A binder for this site on phosphohistidine phosphatase from Bacteroidota faces a mixed chemical problem. Hydrophobic side chains lie among acidic groups, hydroxyls and exposed loop backbone, so covering the greasy parts risks stripping water from polar groups that then need new partners. The starting point is a 93-residue minibinder with an acidic tail and three helices at the interface. Every structure and outcome here is computed, not measured.

Target sequence: MKLLTLIRHAKSEQDTDDSDFDRVLTEKGVEDAYKMGEHIAKHLPKPDLIISSPAERAAHTAEIIAEQIGYDEDEIEFVDEIYLCSTTEFLEVLMEQNVKTKHIFLVAHNPGLTNLANLLTNSNIDNMPTCSVAHLELDFHKWDDIEPETGRVLEFFTLRTI

Starting binder: DDDDDDDDDDDEEYYLRNRAKRGNKSIQRIQENPDDPRRSIKILFFVLFDFPQLIRAARENGDPDILRDAEAYKEKAKELLRELEERVRESSQ

The predicted pose of the binder on its target:
């Protein structure tokens, strides 16, 4: 059994002169990330590894969550390929993970995150809102064995539900 | 205030525009690593799983270049999948 916790970055500034990669969290987004991080710390097992998109909004969300759960932010693995990626890039990254890594947090973007959750669990999640968390259980022993429809959603946290 | 911006915070148009570039990287990696066709088949299955959703999103955005590129990439992935499946089938006989 493996655990995969999908986390969409918190609310970000819109319509700025910054590139999409550099868009920062709003003040409310920062507050929301702290709130969700506290909820994660209380209700989910700790990850063995946090993987995050390097986009500023995702990186900052990951760092806040790491702080809240006592995870060393210097150990966060930033992966260029998952910036605004599809399920394919997520698969390639996950398949390379060590068999000893049992629980991964994956901080990234839509529509790829929502699509990945539905692909792995055969769910019908319409949308993962910003700062939401889909905590998945996957029925395999090695990350290289990851396959569609082999998992289930254990928890789905949104700012509305916590 | 319960999420008063229902528009997606992630740029779906940017995602769609970059899909072909990222897909070509996956195809290139598969072609450069011929030693593990079973792994490559799994990756291509995910590539092809994405396409109905990608095509739908591209059509809704009304950008014919994105739609054309998505369909071209889909056909490349299908061709490569057929070639790899045949190779695996032959090597297991």
């Amino acid at each position: 059994m493996k655990l995969l916790t999908l986390i969409r970055h918190a609310k970000s500034e819109q319509d700025t002169d910054d590139s999409d990669f550099d868009r920062v969290l709003t003040e409310k987004g920062v507050e929301d990330a702290y709130k969700m991080g506290e909820h994660i710390a209380k209700h989910l097992p700790k990850p063995d590894l946090i993987i995050s998109s390097p986009a500023e909004r995702a990186a900052h969300t990951a760092e806040i969550i790491a702080e809240q759960i006592g995870y060393d932010e210097d150990e966060i693995e930033f992966v260029d390929e998952i910036y605004l990626c599809s399920t394919t890039e997520f698969l390639e990254v996950l398949m390379e993970q060590n068999v000893k890594t049992k629980h991964i947090f994956l901080v990234a973007h839509n529509p790829g995150l929502t699509n990945l959750a539905n692909l792995l669990t055969n769910s019908n999640i319409d949308n993962m809102p910003t700062c939401s968390v889909a905590h998945l259980e996957l029925d395999f022993h090695k990350w290289d064995d990851i396959e569609p429809e082999t998992g289930r959603v254990l928890e789905f946290f949104t700012l509305r539900t916590i | 205030d319960d999420d008063d911006d229902d528009d997606d915070d992630d740029d779906e148009e940017y995602y769609l525009r970059n899909r072909a570039k990222r897909g070509n990287k996956s195809i290139q990696r598969i072609q450069e690593n011929p030693d593990d066709p079973r792994r490559s088949i799994k990756i291509l299955f995910f590539v092809l799983f994405d396409f109905p959703q990608l095509i739908r999103a591209a059509r809704e955005n009304g950008d014919p270049d994105i739609l054309r590129d998505a369909e071209a990439y889909k056909e490349k992935a299908k061709e490569l999948l057929r070639e790899l499946e045949e190779r695996v089938r032959e090597s297991s006989q």

The first variant, R39T/D50S, is predicted to bind worse than the starting design, which remains the running best. In the binder's third helix, Arg39 lies against target Met95 and pairs with Glu96, while Asp50 hydrogen-bonds to target Ser86, Thr87 and Thr88. Thr39 and Ser50 only graze the surface. Both are probably too short, though their separate costs are unknown.

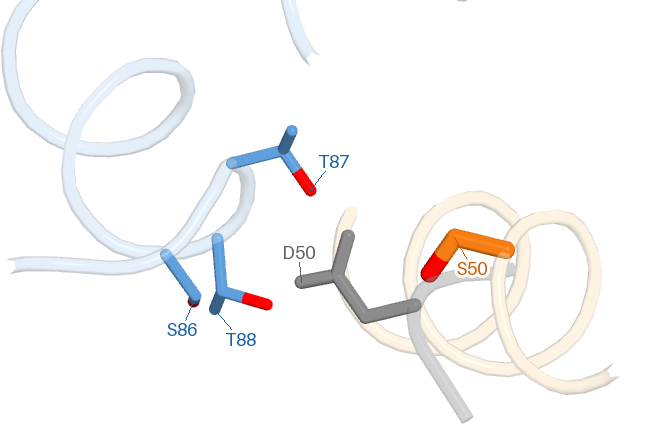
D50S beside target Ser86, Thr87 and Thr88, with the old side chain gray, the new one orange and target residues blue. These views use one predicted model apiece and draw its polar contacts as dashes; the text follows the consensus of the predictions, so the two can differ.

S26H/R29N rates as neutral for predicted binding and is not kept. In the second helix, His26 preserves the hydrogen bond that Ser26 makes to target Glu92 and adds packing, while Asn29 gives up the arginine's salt bridge to that glutamate. Either the bridge is worth little or the histidine compensates.

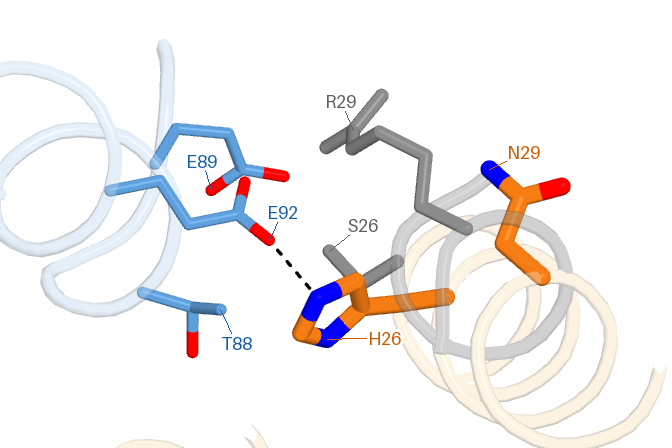
S26H/R29N with target Thr88, Glu89 and Glu92.

With Y14E/K42F, the modelled complex seems more loosely bound, and the variant is dropped. Glu14, in the first helix, keeps the tyrosine's contact with target Leu84 but trades Tyr83 for Asp20, a like charge. In the third helix, Lys42 rests on target Met95 and hydrogen-bonds to the backbone of Asp144 and Ile146. Phe42 has no donor for those carbonyls and merely brushes Glu147. Either replacement could be responsible.

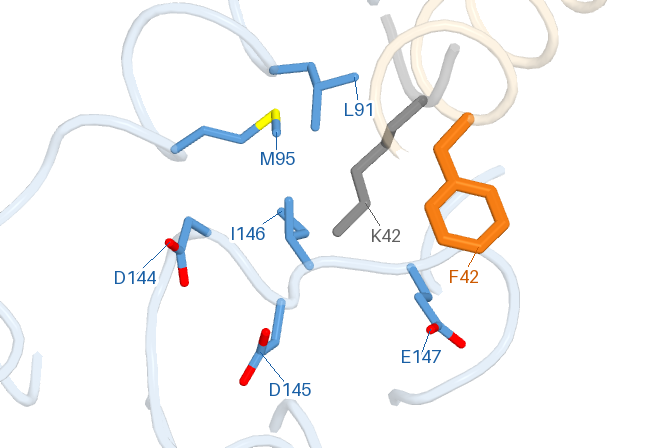
K42F with target Met95, Asp144, Ile146 and Glu147.

R39K/D50Y weakens predicted affinity and is also set aside. Lys39 reproduces the arginine's contacts with target Met95 and Glu96. Tyr50, however, leaves target Ser86, Thr87 and Thr88 for Asn115. Suspicion therefore falls on the loss of binder Asp50, whose compact carboxylate suits a cluster of hydroxyl and backbone donors, although this replacement is not tested alone.

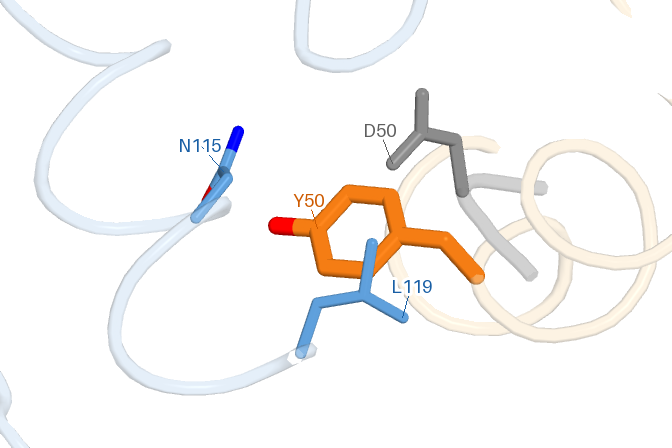
D50Y near target Asn115 and Leu119, with the old binder laid onto the new pose.

Predicted binding after R19Q/F49T is on par with that of the running best, which stands. Gln19, in the first helix, retains only a trace of the arginine's packing on target Ser86. Thr49, in the third, still reaches target Leu119, suggesting that this contact does not require an aromatic ring.

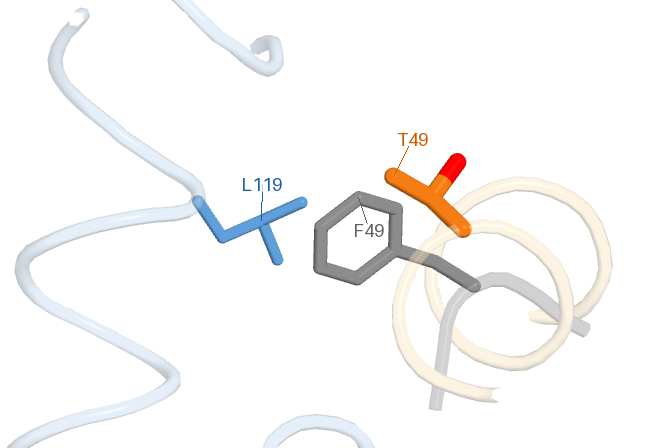
F49T beside target Leu119.

D5N/Q53F comes out a winner for predicted binding and becomes the running best. Binder position 5, in the tail, has no lasting contact as either residue. In the third helix, Phe53 packs against target Asn115, forfeiting the hydrogen bond made by Gln53. The pose also shifts: binder Asp9 leaves target His9 and Ser12, while binder Asp11 engages His9, Arg57 and Asn110. The gain cannot be assigned to one replacement.

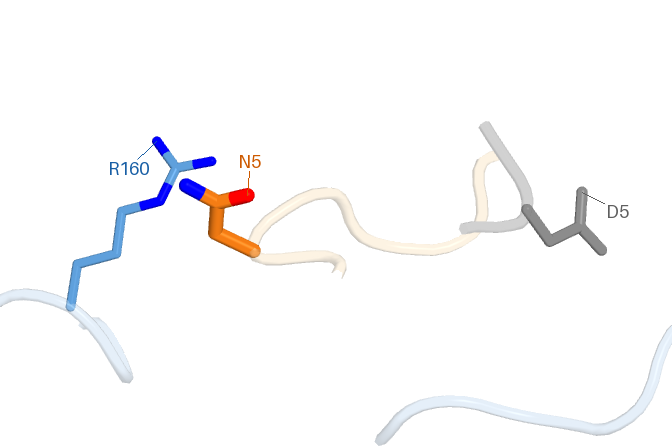
D5N and target Arg160, with the old binder laid onto the new pose.

With Y15W, the complex seems more tightly bound in the prediction, and the replacement is carried forward. Tyr15, in the first helix, hydrogen-bonds to target Ser86 and packs on Pro111. Trp15 does both, and also covers Leu84 and bonds to the backbone of Cys85. The indole plausibly suits this loop by combining a broad nonpolar face with a hydrogen-bond donor.

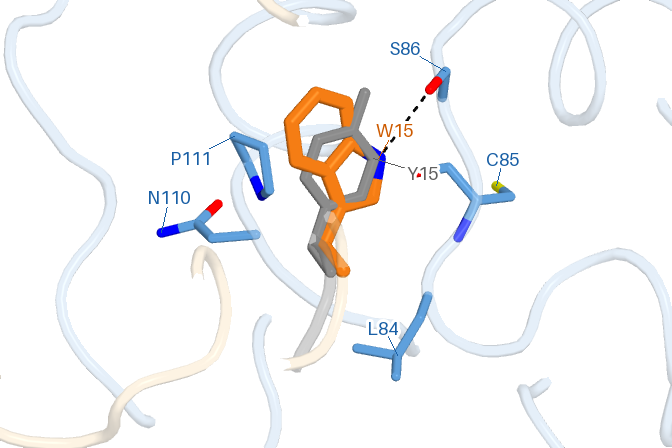
Y15W with target Leu84, Cys85, Ser86 and Pro111.

R22Y/R29K sharply weakens predicted affinity and is discarded. Arg22, in the first helix, donates a hydrogen bond to the backbone of target Tyr83, whereas Tyr22 finds no stable partner. Lys29 loses the salt bridge to target Glu92. Since that bridge disappeared without net penalty in S26H/R29N, position 22 is the likelier cause, though the two backgrounds differ.

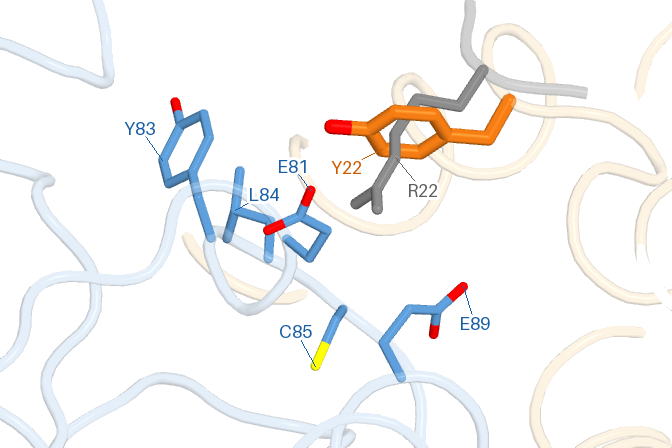
R22Y with target Glu81, Tyr83, Leu84 and Glu89.

Binding after K42V is computed to be worse than that of the running best, so the lysine stays. Its hydrocarbon stem lies on target Leu91 and Met95, and its amine reaches the backbone of Asp144 and Ile146. Val42 touches only Glu147. This single replacement shows that position 42 matters, and the phenylalanine tried earlier fits the inference that it needs both reach and a donor.

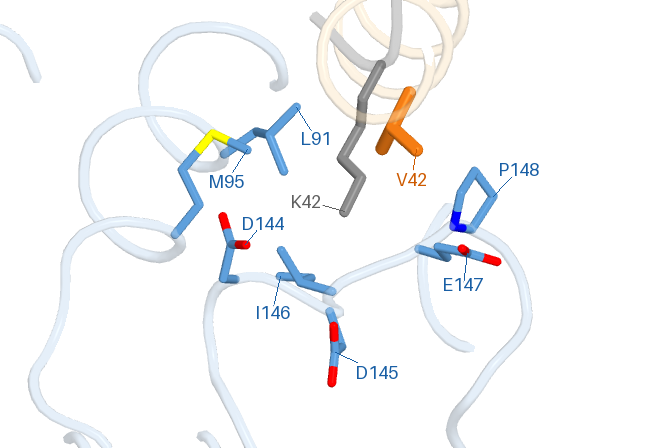
K42V with target Leu91, Met95, Asp144, Ile146 and Glu147.

D8Q/S26R is a loser for predicted binding and is not adopted. Tail position 8 stays clear of the target before and after. Arg26 replaces the serine's hydrogen bond to target Glu92 with a salt bridge and packs on Thr88, but binder Arg29 loses its own bridge to Glu92. The arginines may compete for one carboxylate, although a cost from reducing the tail's charge cannot be excluded.

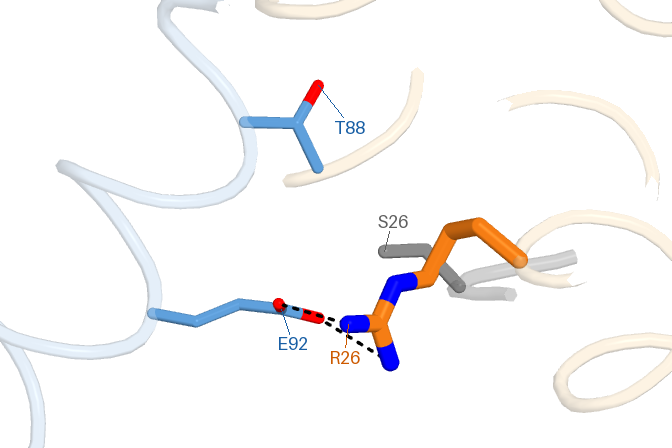
S26R with target Thr88 and Glu92.

With G23L, the modelled complex seems just as tightly bound, and the glycine is retained. Gly23, in the loop between the first two helices, makes no regular contact, whereas Leu23 reaches target Thr88. Meanwhile binder Arg22 loses its bond to target Tyr83, and binder Asn18 leaves target Leu84. The gains and losses may cancel.

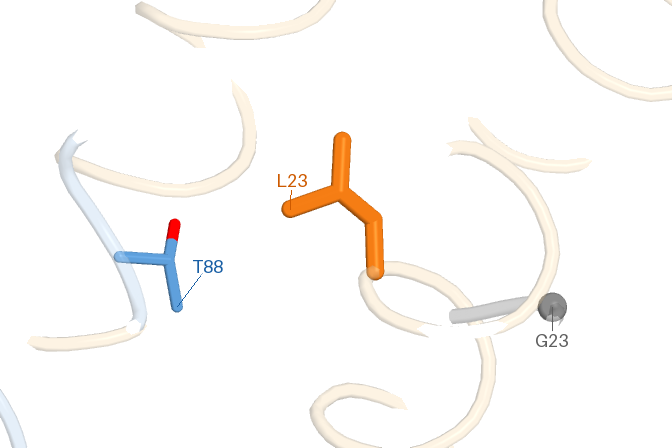
G23L beside target Thr88, with the old binder laid onto the new pose.

I43P/F46R greatly weakens predicted affinity and is rejected. In the running best, binder Ile43 lies against target Glu92, and binder Phe46 nestles among target Thr87, Thr88, Leu91, Leu119 and Pro148. The variant cannot be placed reliably, so its contacts are unknown. Proline could disrupt the third helix, and arginine would bring charge into a largely nonpolar patch; either might suffice.

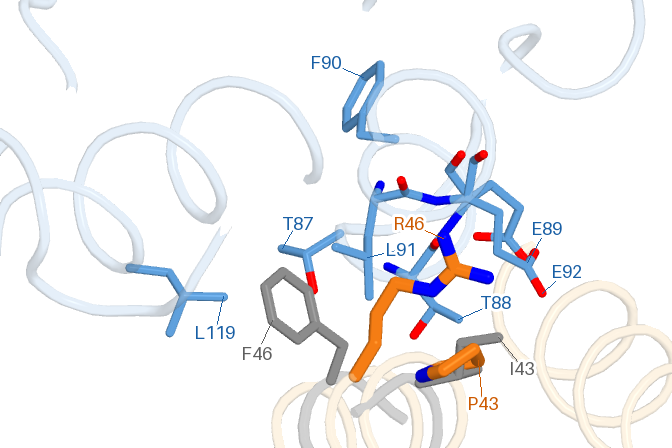
I43P/F46R near target Thr88, Leu91, Glu92 and Leu119, with the variant laid onto the earlier design's pose.

Predicted binding after D9V/R19Q is better than that of the running best, and both replacements are kept. Val9 abandons the tail's salt bridge to target Arg23. Gln19 exchanges a salt bridge with target Glu89 for hydrogen bonds to Ser86 and the Leu84 backbone, and binder Arg39 gains a bridge to target Asp144. The amide may fit this loop well, but R19Q was earlier part of a neutral pair, so the benefit may depend on its surroundings or on D9V.

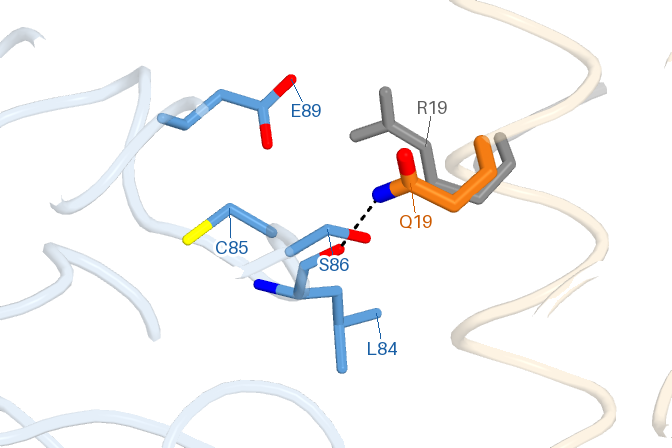
R19Q with target Leu84, Cys85, Ser86 and Glu89.

D10P/K42V is a heavy loser for predicted binding, leaving the running best unchanged. In the tail, Pro10 touches target Asp20, where binder Asp10 had no steady partner. Val42 holds on to target Leu91 but loses Met95, Glu147 and the backbone bonds to Asp144 and Ile146. This echoes K42V alone, and the proline may add to the damage, since binder Trp15 and Asn18 also lose contacts.

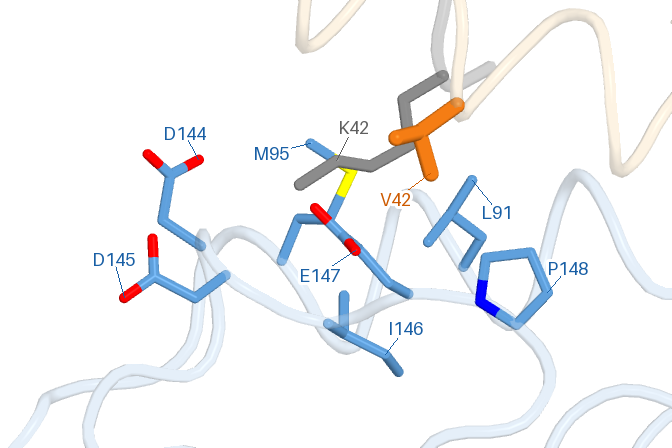
K42V with target Leu91, Met95, Asp144, Ile146 and Glu147.

With A20L/F45Q, the predicted complex seems far more loosely bound, and the variant is dropped. Position 20, in the first helix, stays off the target as either residue. Phe45, in the third helix, packs on target Pro148, a favorable pairing of rings that Gln45 does not replace. That loss may explain the result, but the bulkier Leu20 could also disturb the binder's own packing.

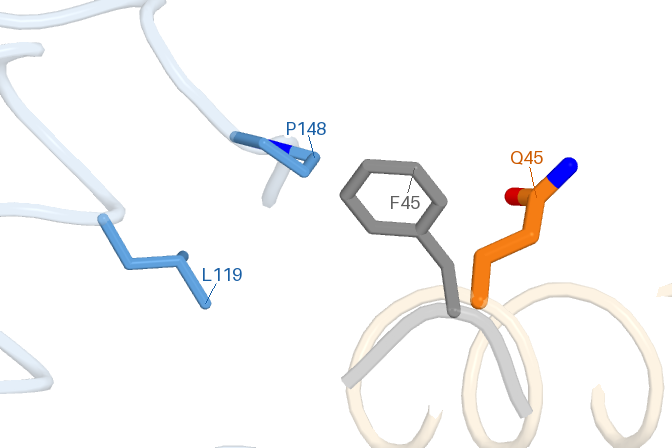
F45Q near target Leu119 and Pro148.

The best design overall carries D5N/D9V/Y15W/R19Q/Q53F. It is predicted to bind far better than the starting design, with a confidently modelled interface.

Final binder: DDDDNDDDVDDEEYWLRNQAKRGNKSIQRIQENPDDPRRSIKILFFVLFDFPFLIRAARENGDPDILRDAEAYKEKAKELLRELEERVRESSQ

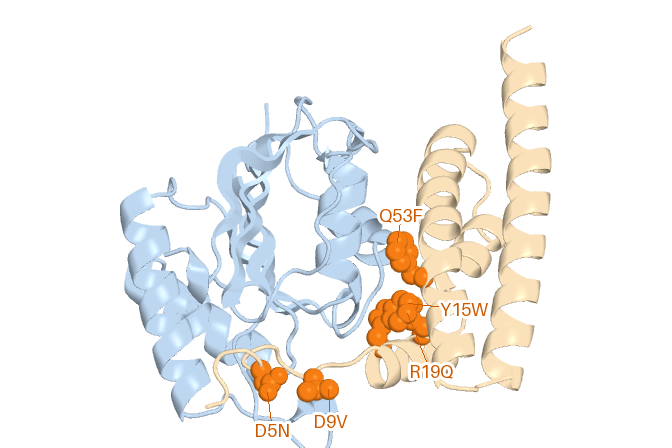
The whole final complex, with the target pale blue, the binder pale orange and side chains that differ from the start shown as orange spheres.

The predictions favor a binder that pairs nonpolar packing with hydrogen bonds to the target's backbone. The clearest evidence is for tryptophan at binder position 15, against target Leu84 to Ser86 and Pro111, and lysine at 42, spanning target Leu91 and Met95 to reach the carbonyls of Asp144 and Ile146.

Paired replacements give less certain support to binder Phe46 on the patch around target Leu91 and Leu119, binder Phe45 on target Pro148, and binder Asp50 at target Thr87 and Thr88. They also favor a long donor such as arginine at binder position 22 and are compatible with Gln19 and Phe53 in the binder. Positions 23 and 49 appear more tolerant.

The predictions argue against shortening or removing the donor at binder position 42, trading away the carboxylate at 50, putting proline or charge into the third helix's hydrophobic face, and crowding arginines around target Glu92. Although the site is acidic, an added salt bridge is no guarantee of better predicted binding.